The target is a glutaredoxin from Pseudomonadota: MTGVVIYSSDWCPYCMRAKQLLASKGVDYEEIRVDGEPAIRAEMTRKAGRTSVPQIWIGSTHVGGCDDLYALERAGKLDALLQNPA

The starting design is a 71-residue minibinder: SRLSDAEARAVFAERLRRLMGRILPAEYERYAAELHLELYYHNGGRQPTRREAERYIDMWYEIKRAEMAAR

In silico complex, binder last:
Amino acid sequence: MTGVVIYSSDWCPYCMRAKQLLASKGVDYEEIRVDGEPAIRAEMTRKAGRTSVPQIWIGSTHVGGCDDLYALERAGKLDALLQNPA
Amino acid sequence: SRLSDAEARAVFAERLRRLMGRILPAEYERYAAELHLELYYHNGGRQPTRREAERYIDMWYEIKRAEMAAR
């Protein structure tokens, strides 16, 4: 149940929502804060192709942001991905 | 229409004042700057409209208020 990474900011309500969903699944995610860290945001941008937080990986799969994470949940696909990360 | 940097920060600061009561002026400016920056990135580097700014801070405040109440 490891391999979940989220880039986040305390100033972003979507990050709070994404973490709430992950926590509801009992996931022990690694949080990487971008607050006050422009180099970390630049690294996230290179990896994700997007400047916005949150950005979420499960294993090697780039899920995307909060809307993408919730879309997986609505489709009934999030639990399986968390159990069998690619 | 899209706000200038100064207009966006003013919208955030005024909304924070109404939502959070007596915050020191430096706290309003700091919170406003942080929220504006994250919304700017959320929009892909585009300045927000007034409506977007107000919705963003309202959402942030609601979650923040719930966290403080759960203390």
């Amino acid at each position: 149940m490891t391999g979940v990474v989220i880039y986040s900011s305390d100033w972003c309500p979507y990050c709070m929502r994404a973490k709430q969903l992950l926590a509801s699944k009992g996931v022990d995610y690694e949080e990487i804060r971008v607050d006050g860290e422009p180099a970390i945001r630049a690294e996230m941008t290179r990896k994700a192709g997007r400047t916005s937080v949150p950005q979420i990986w499960i294993g090697s799969t780039h899920v995307g942001g909060c809307d993408d994470l919730y879309a997986l949940e609505r489709a009934g696909k999030l639990d399986a991905l968390l159990q069998n990360p690619a | 229409s899209r706000l200038s940097d100064a207009e966006a920060r003013a919208v955030f600061a005024e909304r924070l004042r109404r939502l959070m009561g007596r915050i020191l002026p430096a706290e309003y400016e700091r919170y406003a700057a942080e929220l504006h920056l994250e919304l700017y990135y959320h929009n892909g580097g585009r300045q927000p409209t007034r409506r977007e700014a107000e919705r963003y801070i309202d959402m942030w405040y609601e979650i923040k208020r719930a966290e403080m109440a759960a203390r």

The site on the target centers on a loop, Ser9 to Cys12, which carries the large aromatic side chain of Trp11. The helix that follows presents Pro13, Tyr14, Met16 and Arg17, while Asp35, Arg41, Thr51 and Ser52 form a more polar flank. The binder meets this surface with its second and third helices.

All structures and outcomes here are model predictions, so experiments might show otherwise. Each round makes one or two replacements in the template, meaning the best design so far, and is judged against it.

In round 1, methionine in place of Trp60 makes predicted binding weaker. From the binder's third helix, the tryptophan rests against target Trp11 and Pro13 and hydrogen-bonds to the backbone of Asp10. Methionine also reaches target Cys12 and Met16, but it cannot donate that bond, and the wider contact apparently fails to compensate.

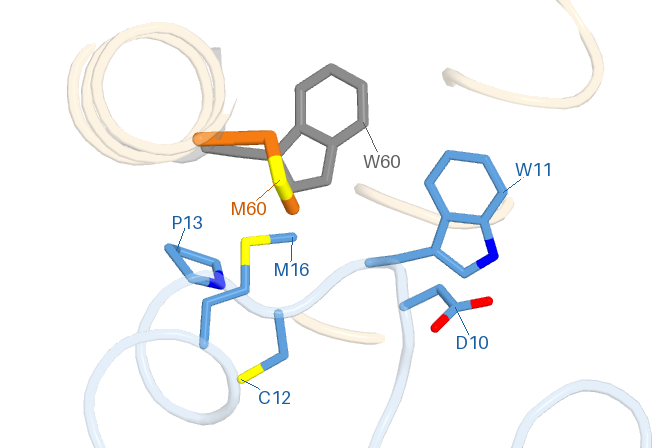
Methionine (orange) in place of Trp60 (gray), with target residues Asp10 to Pro13 and Met16 in blue. Here and below, any dashes link polar atoms that lie close in one sampled model; the description keeps to bonds found in a majority of the models.

Round 2 puts valine in place of Leu35 and methionine in place of Tyr56, and the computed outcome is a large loss. In the template, Leu35 touches target Trp11, while Tyr56 hydrogen-bonds to that residue's backbone and covers Pro13 and Tyr14. The variant cannot be placed reliably on the target, and neither replacement can be blamed alone.

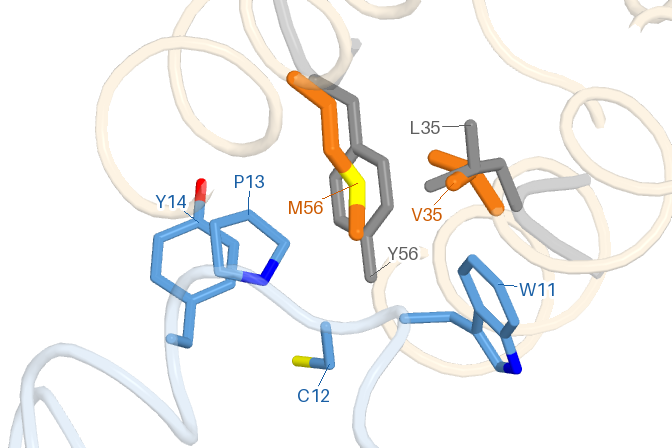
Valine in place of Leu35 and methionine in place of Tyr56, with target Trp11 to Tyr14.

With glutamate in place of Arg30 and arginine in place of Glu38 in round 3, modelled affinity moves sharply downward. Binder Arg30 only grazes target Trp11, but Glu38 forms a salt bridge with target Arg41. Reversing that charge could turn attraction into repulsion, although there is no dependable structure in which to check this.

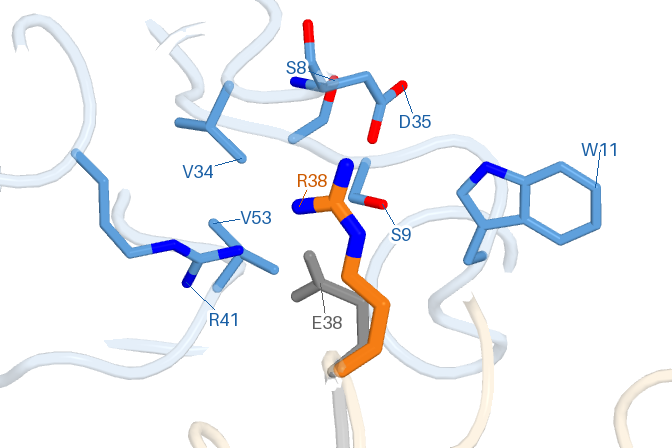
Arginine in place of Glu38, laid onto the template's pose, with target Ser9, Trp11, Asp35 and Arg41.

In round 4, it would seem that leucine in place of Tyr31 leaves predicted affinity lower. Both side chains reach target Trp11 from the second helix, so the contacts do not explain the difference.

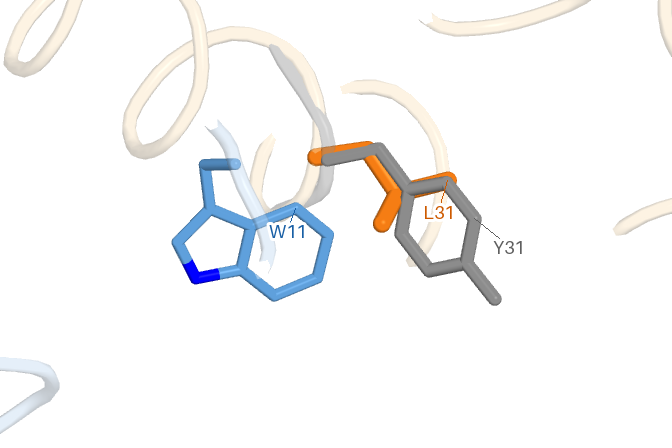
Leucine in place of Tyr31, with target Trp11.

Round 5, arginine in place of Glu34 with valine in place of Tyr56, is predicted to be unfavorable. Binder position 34 still touches target Trp11. The short valine keeps target Pro13 but gives up Tyr14 and the bond to the Trp11 backbone, a plausible cost. Binder Tyr41 also loses its backbone hydrogen bond to target Thr51.

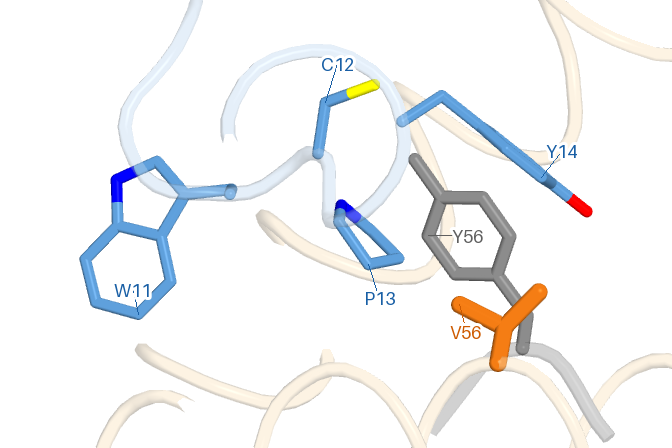
Valine in place of Tyr56, with target Trp11 to Tyr14.

After round 6 puts isoleucine in place of Leu35 and tyrosine in place of Glu38, the binder shows a large loss in expected affinity. No trustworthy arrangement of the complex emerges. Tyrosine cannot supply the salt bridge to target Arg41, and isoleucine may fit differently against Trp11, but the effects cannot be separated.

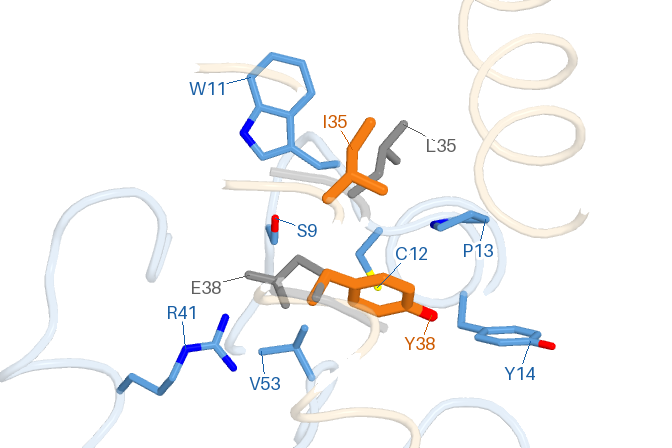
Isoleucine in place of Leu35 and tyrosine in place of Glu38, with target Ser9, Trp11 and Arg41.

In round 7, methionine in place of Tyr31 and tryptophan in place of Tyr56 make predicted binding stronger. Met31 stays against target Trp11. Trp56 preserves the hydrogen bond to the Trp11 backbone and spreads over target Cys12 as well as Pro13 and Tyr14. Elsewhere, binder Glu38 gains a hydrogen bond to target Ser9, and binder Tyr41 loses its backbone bond to Thr51. A broader ring that still donates a hydrogen bond is an attractive explanation, but the credit belongs to the pair, and both enter the template.

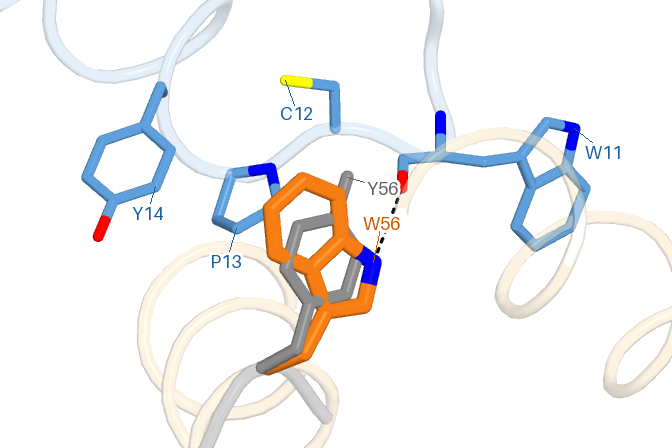
Tryptophan in place of Tyr56, with target Trp11 to Tyr14.

For round 8, tyrosine in place of Glu38 with methionine in place of Trp60, the computed outcome is a large loss. The binder's position becomes uncertain. These replacements remove the groups that pair with target Arg41 and the Asp10 backbone, and the methionine is already unfavorable alone in round 1.

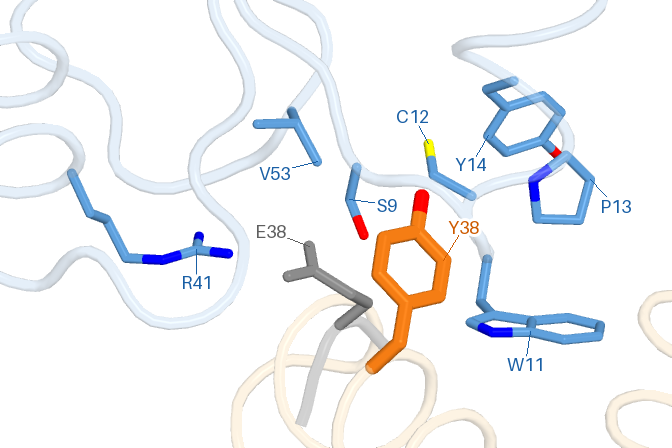
Tyrosine in place of Glu38, with target Ser9, Trp11 and Arg41.

With glycine in place of Glu34 in round 9, modelled affinity moves upward, and the template takes the glycine. The glutamate lies against target Trp11, whereas glycine hardly reaches it. Binder Tyr41 gains contact with target Ser52, while binder Glu38 loses its bond to Ser9 and sits near the like charge of target Asp35. These shifts do not obviously add up to a gain; perhaps removing the side chain gives Trp11 room.

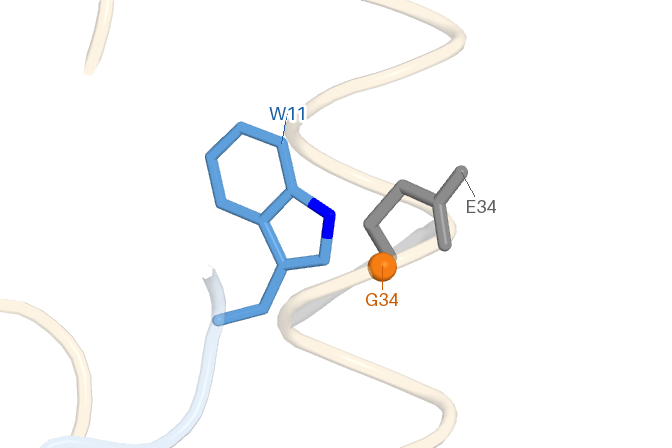
Glycine in place of Glu34, with target Trp11.

In round 10, isoleucine in place of Met31 and leucine in place of Glu38 appear to leave predicted affinity far lower. Both original residues touch target Trp11, and leucine has no charge to offer target Arg41. Without a reliable model of the complex, the cause remains open.

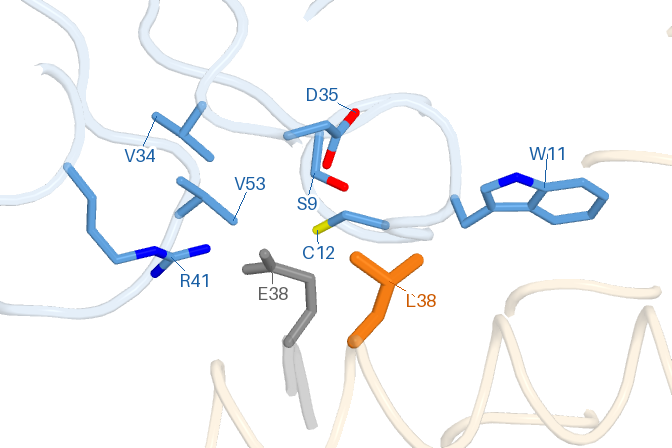
Leucine in place of Glu38, with target Ser9, Trp11, Asp35 and Arg41.

Round 11, glutamate in place of Gly34 with alanine in place of Met59, is computed to be unfavorable. The glutamate returns to target Trp11, undoing round 9, which probably accounts for some of the loss. Met59 spans target Pro13, Tyr14 and Arg17, but alanine reaches only Pro13. Binder Trp60 and Lys64 also let go of target Met16, and binder Tyr41 of Ser52.

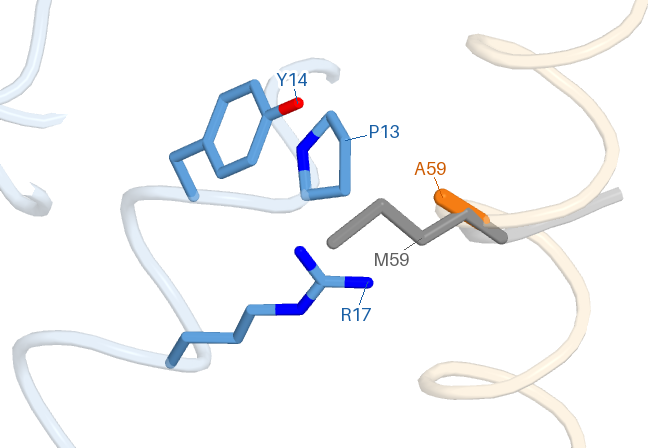
Alanine in place of Met59, with target Pro13, Tyr14 and Arg17.

After round 12 puts methionine in place of Glu38, the binder shows a loss in expected affinity. Methionine keeps the contacts with target Ser9 and Trp11, but the salt bridge to Arg41 goes, as does binder Tyr41's contact with Ser52. This single replacement suggests that the salt bridge outweighs any repulsion from target Asp35.

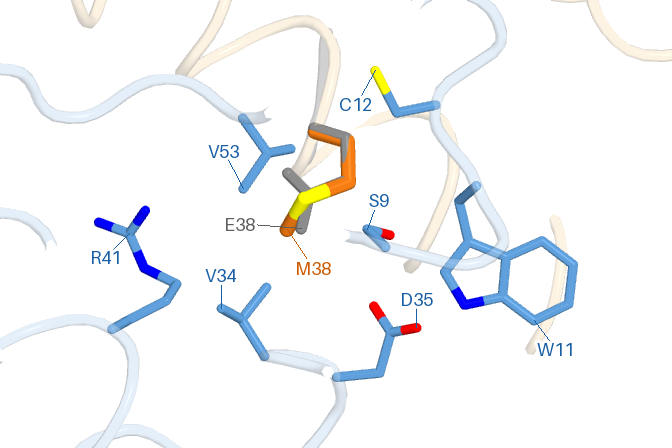
Methionine in place of Glu38, with target Ser9, Trp11, Asp35 and Arg41.

In round 13, asparagine in place of Trp56 makes predicted binding much weaker. Asparagine retains target Pro13 but loses Cys12, Tyr14 and the bond to the Trp11 backbone, although binder Glu38 picks up Cys12. Being able to donate a hydrogen bond seems of little use here without the reach and surface of a ring.

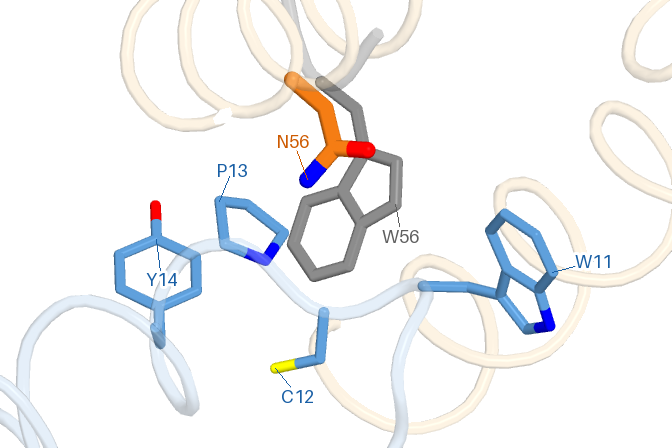
Asparagine in place of Trp56, with target Trp11 to Tyr14.

For round 14, phenylalanine in place of the binder's Tyr41, the computed outcome is essentially no change, and the template keeps tyrosine. Either ring lies against target Arg41, Thr51 and Ser52, so the hydroxyl appears dispensable.

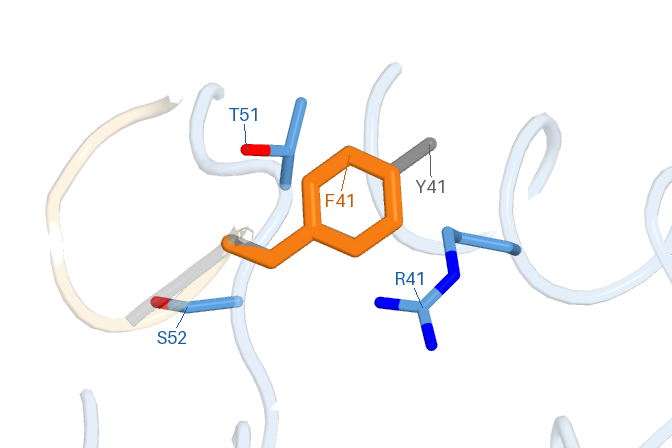
Phenylalanine in place of Tyr41, with target Arg41, Thr51 and Ser52.

With leucine in place of Tyr28 in round 15, modelled affinity moves upward, and leucine joins the template. Neither residue makes steady contact with the target from this second-helix position, so the contacts offer no explanation. An effect on the binder's own packing is possible.

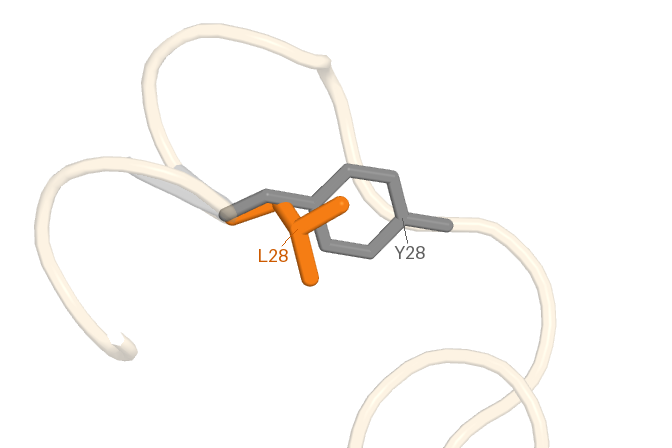
Leucine in place of Tyr28, with no target residue close enough to be drawn.

In round 16, it would seem that isoleucine in place of Gly34 leaves predicted affinity far lower. Isoleucine presses on target Trp11, binder Trp56 loses its bond to that residue's backbone, and binder Tyr41 leaves Ser52. Hydrogen bonds return between binder Glu38 and target Ser9 and between binder Tyr41 and target Thr51, without making up the difference. Bulk at position 34 may shift the target loop out of its better fit.

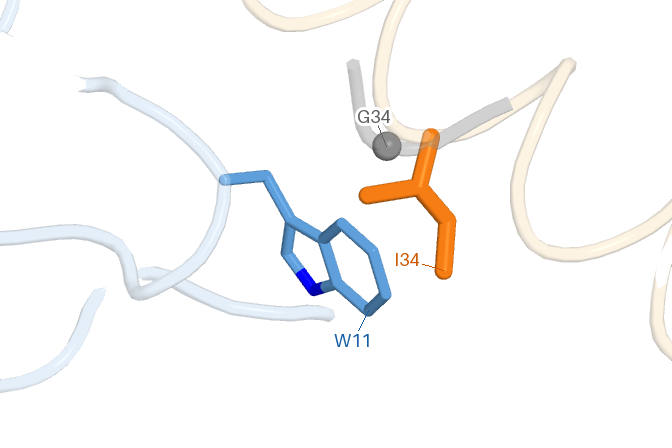
Isoleucine in place of Gly34, with target Trp11.

The best design carries Leu28, Met31, Gly34 and Trp56. It has a confidently modelled interface and is predicted to bind far better than the starting design: SRLSDAEARAVFAERLRRLMGRILPAELERMAAGLHLELYYHNGGRQPTRREAERWIDMWYEIKRAEMAAR

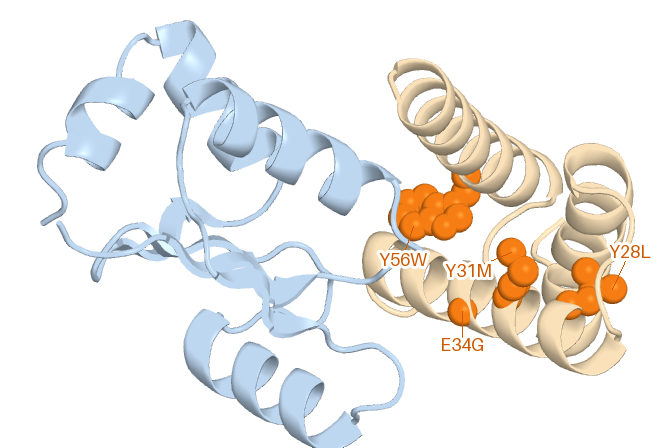
The final complex, with the target in pale blue, the binder in pale orange and the side chains that differ from the start as orange spheres.

Against this target, the predictions favor a binder that surrounds Trp11 and Pro13 and hydrogen-bonds to the loop's backbone. On the binder's third helix, tryptophans at 56 and 60 do both, with Met59 and Ile63 adding nonpolar contact along the target helix. On the second helix, the favored arrangement has Met31 and Leu35 against target Trp11, glycine at 34, glutamate at 38 facing target Arg41, and either tyrosine or phenylalanine at 41. Away from the interface, leucine is preferred to tyrosine at 28.

The predictions argue against giving up the hydrogen-bonding rings at binder positions 56 and 60, removing the negative charge at 38, using leucine at 31 or adding bulk at 34, even when the replacement touches more of the target.